# Stepwise substitutions in a nanobody designed against FliT

The target was the flagellar protein FliT from Candidatus Manganitrophaceae bacterium.

Target sequence: MSELTIYKTICCLSEDLLLFAKTGAWDEMITTEEKRRALIEQVKMLSENGRLTEKESGQKVDLIQRILSADTETKTWVEQRMILLQNGFKTERRLLKTYGSHALS

Starting nanobody (residues numbered sequentially): EVQLQESGGGLVQAGGSLRLSCAASGSISSPALVGWYRQAPGKQREVVAVITSSGRTHYVDSVKGRFTISRDNAKNTVYLQMNSLKPEDTAVYYCNVRRTDPDYSDEWGKGTLVTVSS

Modelled complex:
């Protein structure tokens, strides 16, 4: 799986997380975040066997911007949901810990 | 590459029902996340309902209890049953199919207009 393909997949999962946050699908968020974290580790360990073209580097930058944008909005939805639930289900408390710790750092 | 075609939109009076269909030109089976979105005039596109590859369904609060998403993998078709329609449900409704395995894809339909009159 190429570096760019991994970033495309991470971007899709990040946008799925936002979708799940908006629809209250907390169990789906946990599963999806586990997949995303595995791919983030994979791309960090992936040795560059060659350099990205200028076009591919631009696509990577665009994907990273989409990931960060989705993550920022996801944090807002998770935080607002936790306020409304007032320390509700264990699942939501686990998600708040995850998104409060800057998942992409 | 999957192509999506929505149908079933139209004009309906408040309290009425419509059933939207989204036919896919290829397999939408696992792993795929399928959803309905809507965009009202002057507003951003928003998610309405999603159905996961395992069949779990999720809805935004504004449509819970009124809308039902379902799918038929054998026919590669997704449905949105819309009951108790309100004027605020007026929007263009879009079907979306997302998958990450074996490869990333993110496919959108062209939309079908739903108008709910008071």
């Amino acid at each position: 799986m190429s570096e760019l393909t991994i970033y495309k997949t991470i971007c899709c999962l990040s946008e799925d997380l936002l979708l799940f946050a908006k629809t209250g699908a907390w169990d789906e968020m946990i599963t999806t975040e586990e997949k995303r974290r595995a791919l983030i580790e994979q791309v960090k360990m992936l040795s560059e066997n060659g350099r990205l073209t200028e076009k591919e580097s631009g696509q990577k930058v665009d994907l990273i911007q989409r990931i960060l944008s989705a993550d920022t909005e996801t944090k807002t939805w998770v935080e607002q949901r936790m306020i409304l639930l007032q320390n509700g289900f264990k699942t939501e408390r686990r998600l708040l810990k995850t998104y409060g710790s800057h998942a992409l750092s | 590459e999957v192509q999506l075609q929505e149908s079933g939109g139209g004009l309906v009076q408040a309290g009425g029902s419509l059933r939207l269909s989204c036919a896919a030109s290829g397999s939408i089976s696992s792993p795929a996340l399928v959803g309905w979105y809507r965009q009202a005039p002057g507003k951003q596109r928003e998610v309405v309902a999603v159905i996961t590859s395992s069949g779990r369904t999720h809805y935004v609060d504004s449509v819970k209890g009124r809308f039902t998403i379902s799918r038929d993998n054998a026919k590669n078709t997704v449905y949105l049953q819309m009951n108790s329609l309100k004027p605020e449900d007026t929007a263009v409704y879009y079907c979306n199919v997302r998958r990450t395995d074996p490869d990333y894809s993110d496919e959108w339909g062209k939309g079908t207009l739903v108008t709910v009159s008071s």

All structures and changes in binding were computational predictions, and none was checked by experiment.

## Step 1: His58Tyr

Modelled in complex with the target, the His58Tyr variant seemed to bind about as well as the starting design. In CDR2, histidine had rested against target Ala25 and Glu28. Tyrosine kept these contacts and added a hydrogen bond to Glu28, but binder Thr100 lost touch with target Thr9 and Leu13. Either ring appeared to suit the site, and histidine was retained.

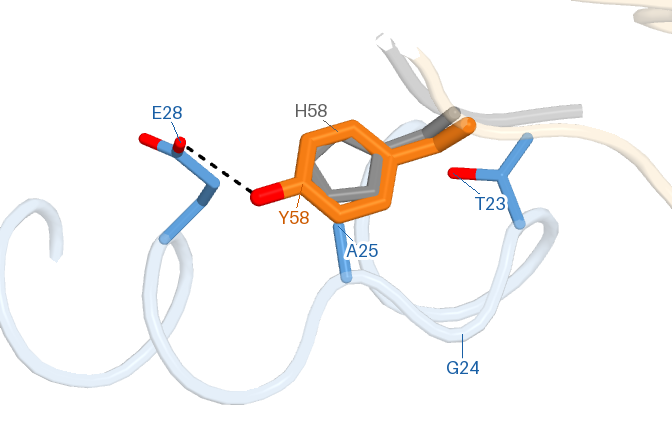
His58Tyr near target Thr23, Gly24, Ala25 and Glu28, with the old side chain gray, the new one orange and target residues blue. These views use one predicted model apiece and draw its polar contacts as dashes; the text follows the consensus of the predictions, so the two can differ.

## Step 2: Thr100Tyr

Given Thr100Tyr, binding was expected to diminish. This CDR3 threonine had lain against target Thr9, Cys12 and Leu13. Tyrosine gave up Thr9 and reached target Asp16, forming a hydrogen bond. Binder Arg98, however, lost its salt bridge with target Glu15 and its hydrogen bond to the Cys12 backbone, suggesting that the bulky ring disturbed a useful neighbour. The starting design was kept.

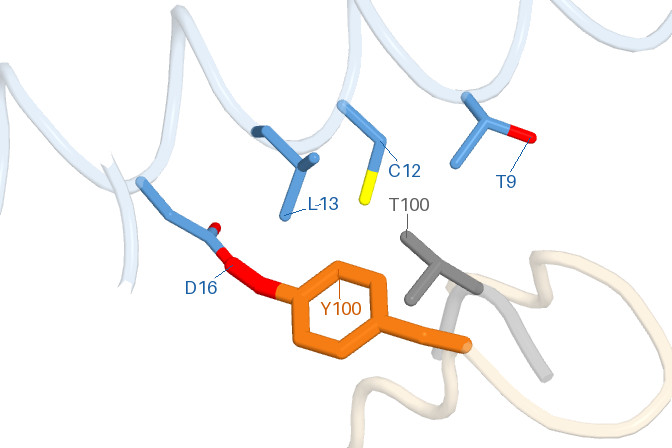
Thr100Tyr beside target Thr9, Cys12, Leu13 and Asp16.

## Step 3: Leu33Ala, Thr52Asn, His58Leu and Tyr59Thr

For Leu33Ala, Thr52Asn, His58Leu and Tyr59Thr together, the predicted verdict was a severely impaired binder. The variant could not be placed reliably on the target. Previously, Leu33 in CDR1 had covered target Asp16, Leu19 and Phe20. In CDR2, Thr52 had met target Phe20 and Glu28, His58 had met Ala25 and Glu28, and Tyr59 had only grazed Thr23. Loss of nonpolar packing was a plausible cause, but no single substitution could be blamed. All were discarded.

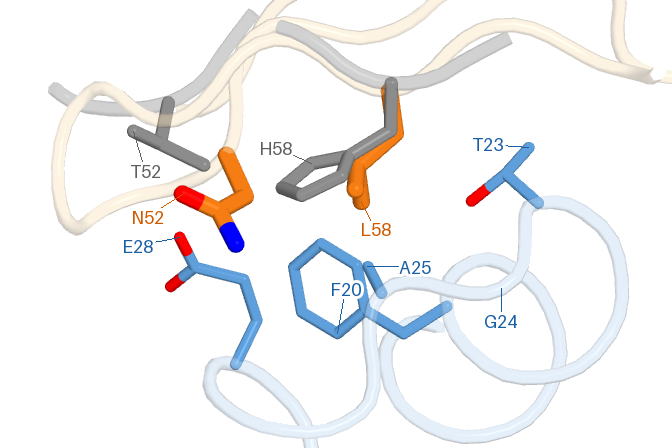
His58Leu and Thr52Asn, laid onto the earlier design's pose, near target Phe20, Thr23, Gly24, Ala25 and Glu28.

## Step 4: Leu33Tyr and Arg99Gln

The variant carrying Leu33Tyr and Arg99Gln behaved as an improved binder in the prediction. Tyrosine preserved the leucine's packing on target Asp16, Leu19 and Phe20 and added a hydrogen bond to Asp16. In CDR3, Arg99 had only brushed target Cys12, and glutamine made no lasting contact. Binder Pro102 settled against target Lys8, while Thr100 came away from the target. The new hydrogen bond or the shifted loop may have helped, but the substitutions were not separated. Both were carried forward.

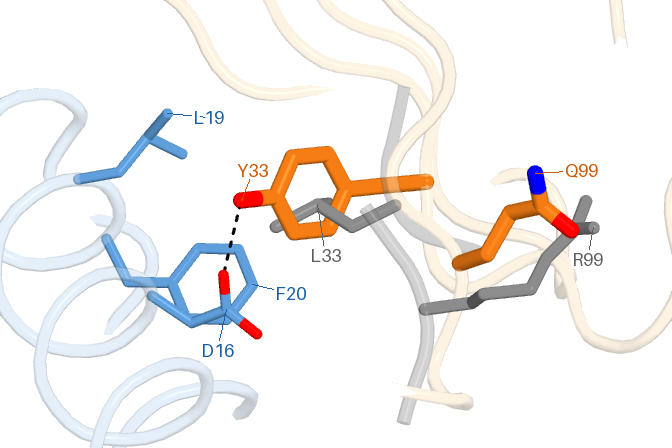
Leu33Tyr and Arg99Gln, shown with target Asp16, Leu19 and Phe20.

## Step 5: Tyr33Ile

When Tyr33Ile was applied to the best design so far, predicted binding went up. Isoleucine stayed against target Asp16 and Phe20 but gave up the hydrogen bond and the Leu19 contact. Binder Val50 gained packing on target Thr23. The hydrogen bond was evidently dispensable, and a compact, branched side chain may have let the neighbouring surface seat better. Ile33 was adopted.

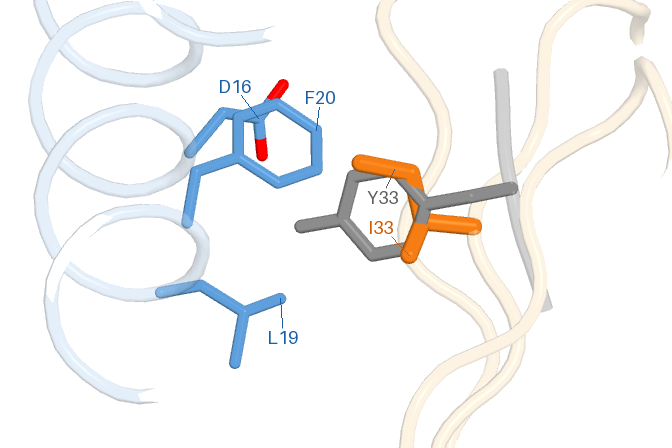
Tyr33Ile facing target Asp16, Leu19 and Phe20.

## Step 6: Arg56Asn

With Arg56Asn, the modelled association seemed to hold. This CDR2 arginine had formed salt bridges with target Asp27 and Glu28 and lain along Glu28. Asparagine offered just a hydrogen bond to Glu28, so a neutral polar partner appeared sufficient at this acidic site. With no clear gain, Arg56 stayed.

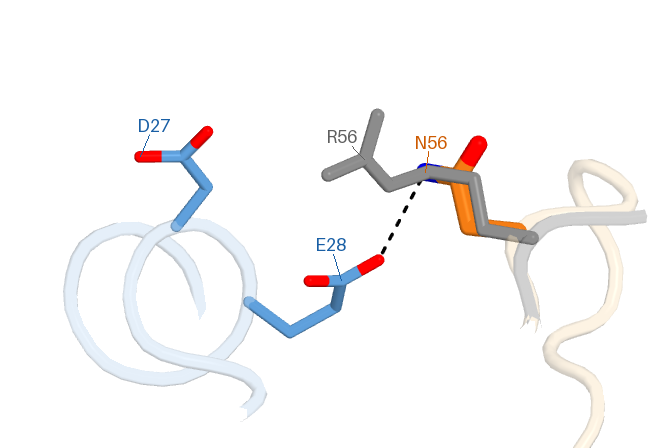
Arg56Asn near target Asp27 and Glu28.

## Step 7: Thr52Ser, His58Asn, Gln99Ala and Thr100Tyr

Modelled with the target, the variant combining Thr52Ser, His58Asn, Gln99Ala and Thr100Tyr seemed a far weaker binder. Serine lost the threonine's light contact with target Phe20. Asn58 still met target Thr23 and Ala25 but lacked the packing and hydrogen bond that histidine now made with Glu28.

In CDR3, positions 99 and 100 had scarcely engaged the target. Ala99 now reached target Asp16, Phe20 and Thr32, and Tyr100 reached Thr9, Leu13 and Lys35, each with a backbone hydrogen bond. Binder Val50 exchanged target Thr23 for Phe20. The new contacts may have reflected a less favorable seating, although the cause was not isolated. The set was dropped.

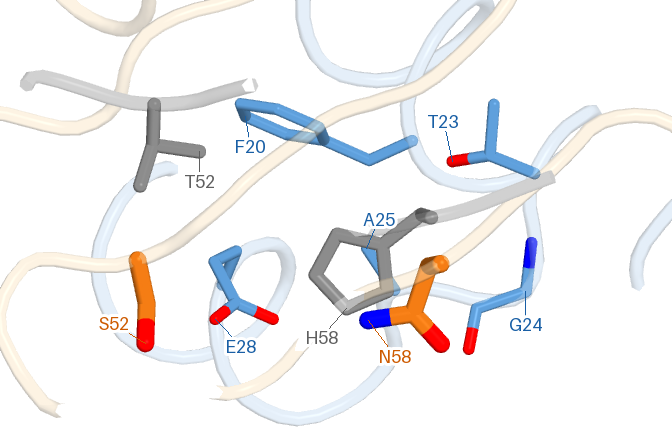
His58Asn and Thr52Ser near target Phe20, Thr23, Gly24, Ala25 and Glu28.

## Step 8: Tyr104Arg

Given Tyr104Arg, binding was expected to be essentially unaltered. This CDR3 tyrosine had no persistent target contact in the best design so far, and arginine only skimmed target Cys12. Neither side chain appeared to contribute much in this setting, and the tyrosine remained.

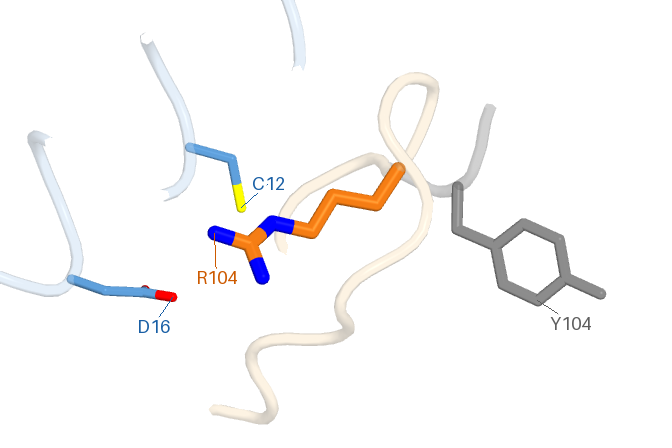
Tyr104Arg, shown with target Cys12 and Asp16.

## Step 9: Arg56Tyr

For Arg56Tyr, the computed verdict was a greatly impaired binder. No dependable pose emerged. The substitution removed the arginine's salt bridges with target Asp27 and Glu28, but charge loss alone was an unlikely explanation, since asparagine had been tolerated. A large, rigid ring may have fitted poorly beside these carboxylates. Arg56 was kept.

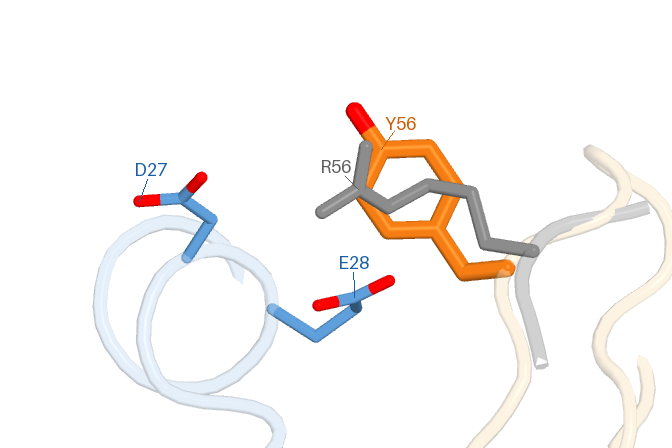
Arg56Tyr, laid onto the earlier design's pose, near target Asp27 and Glu28.

## Step 10: Pro31Met, Ala32Lys, Asp103Pro and Tyr104Arg

The variant with Pro31Met, Ala32Lys, Asp103Pro and Tyr104Arg behaved as a better binder in the model. None of the replaced residues had held a stable target contact, and neither did Met31 or Pro103. Lys32 in CDR1 and Arg104 in CDR3, however, each formed a salt bridge with target Asp16. Arg104 also lay against target Cys12 and hydrogen-bonded to its backbone. Binder Arg98 moved its backbone-directed hydrogen bond from target Cys12 to Glu15, and it and Ile33 gained packing on target Leu19.

Positive charge gathered around the aspartate offered a likely explanation. Because Tyr104Arg alone had been neutral, its partners mattered: Lys32 may have helped directly, and Pro103 may have oriented the arginine by stiffening the loop. All four substitutions were carried forward.

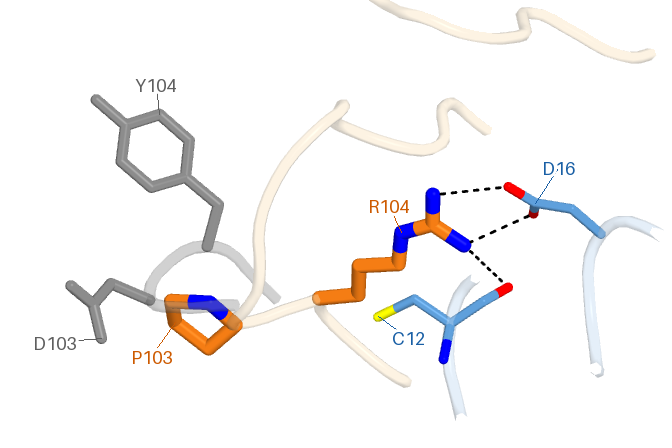
Tyr104Arg and Asp103Pro near target Cys12 and Asp16, with the old binder laid onto the new pose.

## Step 11: Tyr59Leu and Pro102Leu

When Tyr59Leu and Pro102Leu were applied, predicted binding went down. Position 59 only grazed target Thr23 with either residue. Pro102 had nestled against target Lys8 and Cys12, whereas leucine merely brushed Cys12. Binder Arg98 lost its hold on target Glu15 and Leu19, and Arg104 lost its hydrogen bond to the Cys12 backbone. These losses pointed toward CDR3, without proving it responsible. Neither substitution was kept.

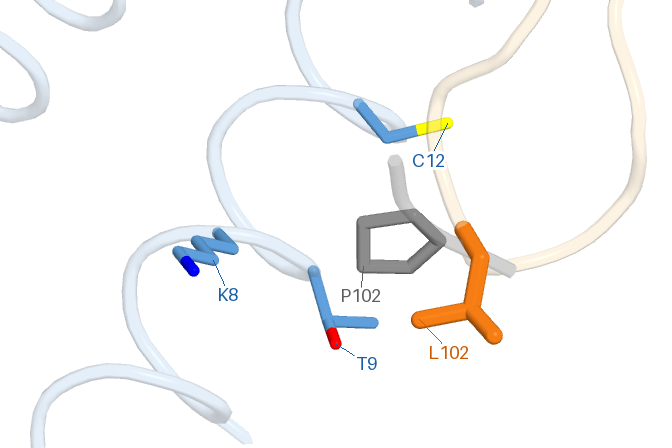
Pro102Leu beside target Lys8, Thr9 and Cys12.

## Step 12: Arg98Leu

With Arg98Leu, the modelled association seemed to deteriorate sharply. The complex could no longer be predicted with confidence. This CDR3 arginine had combined a salt bridge to target Asp16, a hydrogen bond to the Glu15 backbone and packing on Leu19. Leucine could supply nonpolar surface but neither polar interaction, which probably explained the loss. Arg98 was retained.

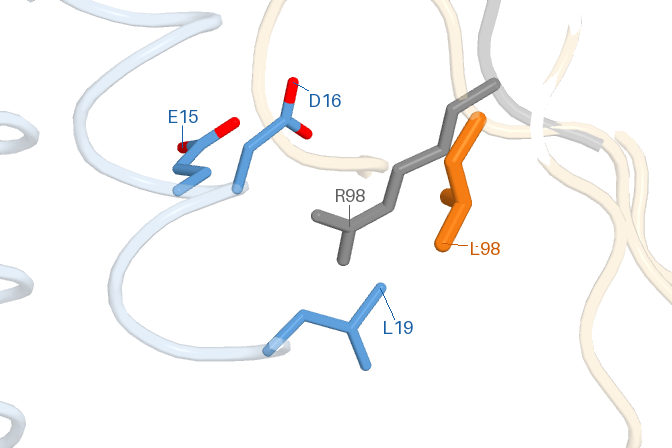
Arg98Leu, laid onto the earlier design's pose, near target Glu15, Asp16 and Leu19.

## Step 13: Pro102Ala

Modelled in the complex, the Pro102Ala variant seemed a weaker binder. Alanine lost the proline's packing on target Lys8 and kept only slight contact with Cys12. Binder Pro103 took over at Lys8, and binder Asp101 paired with target Lys35 but also approached the like-charged Asp16. Arg98 and Arg104 suffered the same losses as in step 11. That recurrence with both a small and a larger replacement suggested that the proline ring held CDR3 in shape. Pro102 stayed.

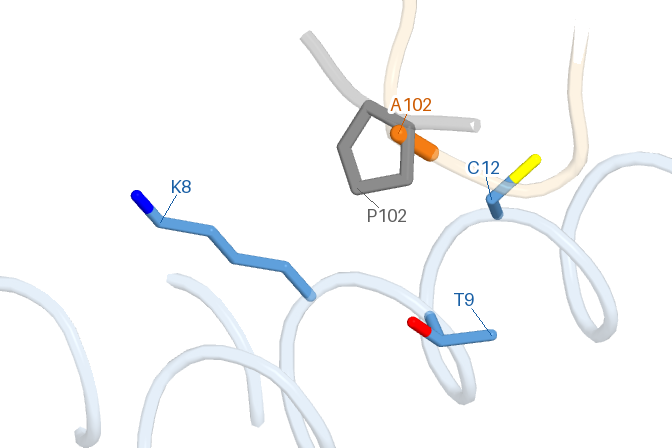
Pro102Ala beside target Lys8, Thr9 and Cys12.

## Step 14: Thr52Asp and Arg104Tyr

Given Thr52Asp and Arg104Tyr, binding was expected to be greatly diminished. Aspartate abandoned the threonine's packing on target Phe20 and put a negative charge near target Glu28. Tyr104 left target Cys12 and Asp16 for packing and hydrogen bonds at Thr5 and Thr9. Binder Lys32 came close to target Lys35, another like-charge pairing, while Val50 lost target Thr23 and Arg98 lost Glu15 and Leu19. Repulsion and the missing salt bridge may both have contributed. The pair was discarded.

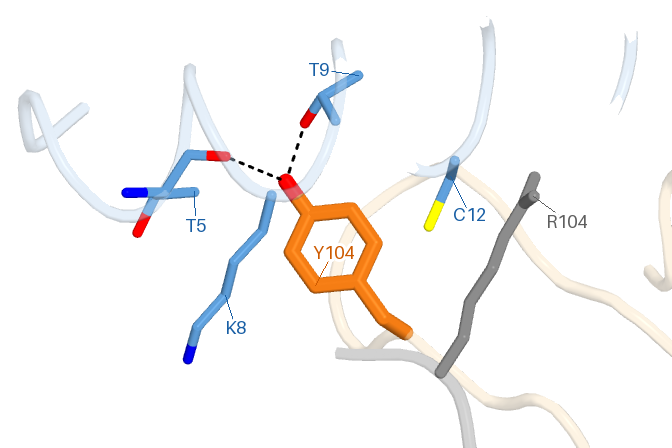
Arg104Tyr near target Thr5, Lys8, Thr9 and Cys12, with the old binder laid onto the new pose.

## Step 15: Arg104Asn

For Arg104Asn, the predicted verdict was an impaired binder. Asparagine hydrogen-bonded to the backbone of target Lys8 and Cys12 and packed against Lys8, but could not replace the salt bridge with Asp16. Binder Arg98 slipped from target Glu15 and Leu19 back to the Cys12 backbone, and Val50 lost target Thr23. Hydrogen bonding apparently could not stand in for arginine's charge and reach, so Arg104 was kept.

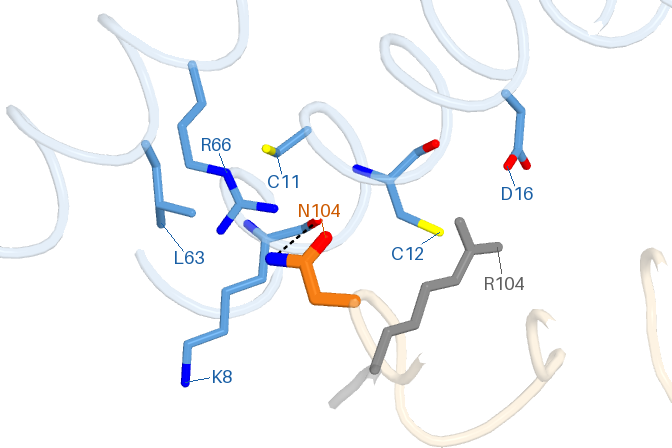
Arg104Asn, shown with target Lys8, Cys11, Cys12, Asp16, Leu63 and Arg66.

## Step 16: Arg104Tyr

The Arg104Tyr variant behaved as a compromised binder in the prediction. Tyrosine lay against target Lys8, Thr9 and Cys12 and hydrogen-bonded to Thr9 and the Thr5 backbone, but the Asp16 salt bridge was gone. Binder Thr100 gained contact with target Cys12, while Arg98 and Val50 shifted as in step 15. This reversal indicated that arginine, neutral in step 8, mattered alongside the other step 10 substitutions, and it was retained. The larger decline in step 14 also implicated Thr52Asp as an added cost.

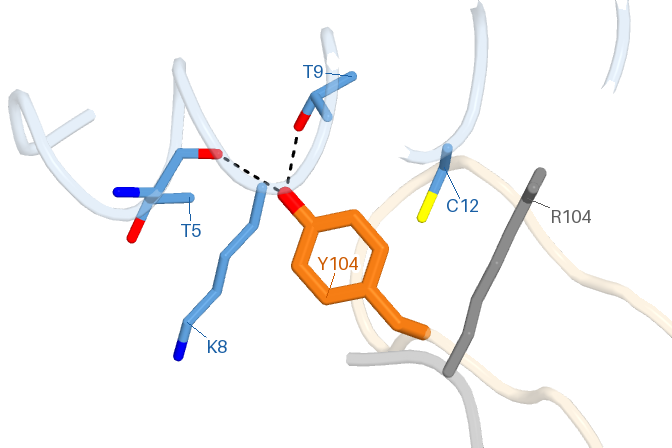
Arg104Tyr beside target Thr5, Lys8, Thr9 and Cys12, with the old binder laid onto the new pose.

## Step 17: Arg56Leu and Tyr59Val

When Arg56Leu and Tyr59Val were applied, predicted binding fell. Leucine still rested on target Glu28 but lacked the arginine's salt bridge. Valine, like tyrosine, scarcely reached target Thr23, although binder Val60 gained contact there. Leaving Glu28 without a polar partner at position 56 was consistent with the earlier variants, but an effect of Tyr59Val could not be excluded. Neither substitution was adopted.

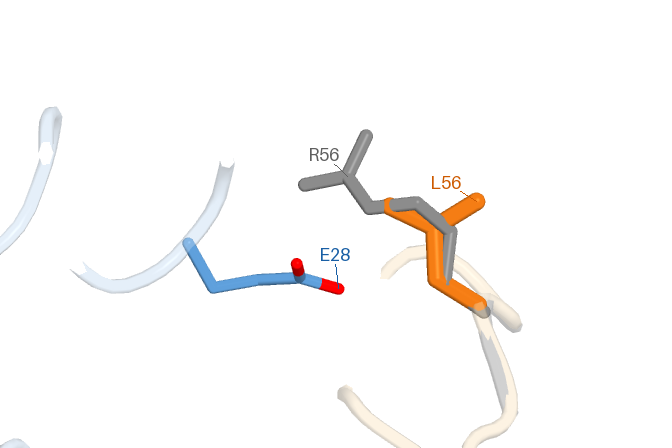
Arg56Leu next to target Glu28.

## The final design

The best design overall came from step 10 and differed from the start by Pro31Met, Ala32Lys, Leu33Ile, Arg99Gln, Asp103Pro and Tyr104Arg. It was predicted to bind far better than the starting nanobody, with a confidently modelled interface.

Final sequence: EVQLQESGGGLVQAGGSLRLSCAASGSISSMKIVGWYRQAPGKQREVVAVITSSGRTHYVDSVKGRFTISRDNAKNTVYLQMNSLKPEDTAVYYCNVRQTDPPRSDEWGKGTLVTVSS

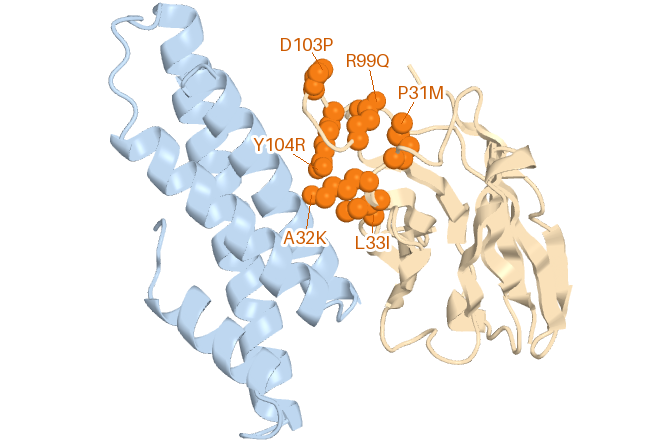
The whole final complex, with the target pale blue, the binder pale orange and side chains that differ from the start as orange spheres.

## What the target wanted from a binder

The predictions favored positive charge around helical target Asp16, supplied by binder Lys32, Arg98 and Arg104. Single substitutions supported both arginines, which also reached the target backbone, whereas Lys32 was never tested alone. Proline was preferred at binder position 102, where it met target Lys8 and Cys12 and probably shaped CDR3.

The target surface formed by Leu19, Phe20, Lys22 and Thr23 was covered by compact side chains: binder Ile33, Val47, Val50 and Thr52. Isoleucine was preferred to tyrosine at position 33, and the valines were never varied. Near target Glu28, the predictions favored arginine or asparagine at binder position 56 and accepted histidine or tyrosine at 58.

The changes to avoid were replacing Arg98, Pro102 or Arg104, placing tyrosine at 56 or 100, and probably putting leucine at 56 or an acid at 52. Extra hydrogen bonds did not by themselves improve predicted binding, particularly when the arginines around target Asp16 lost their own contacts.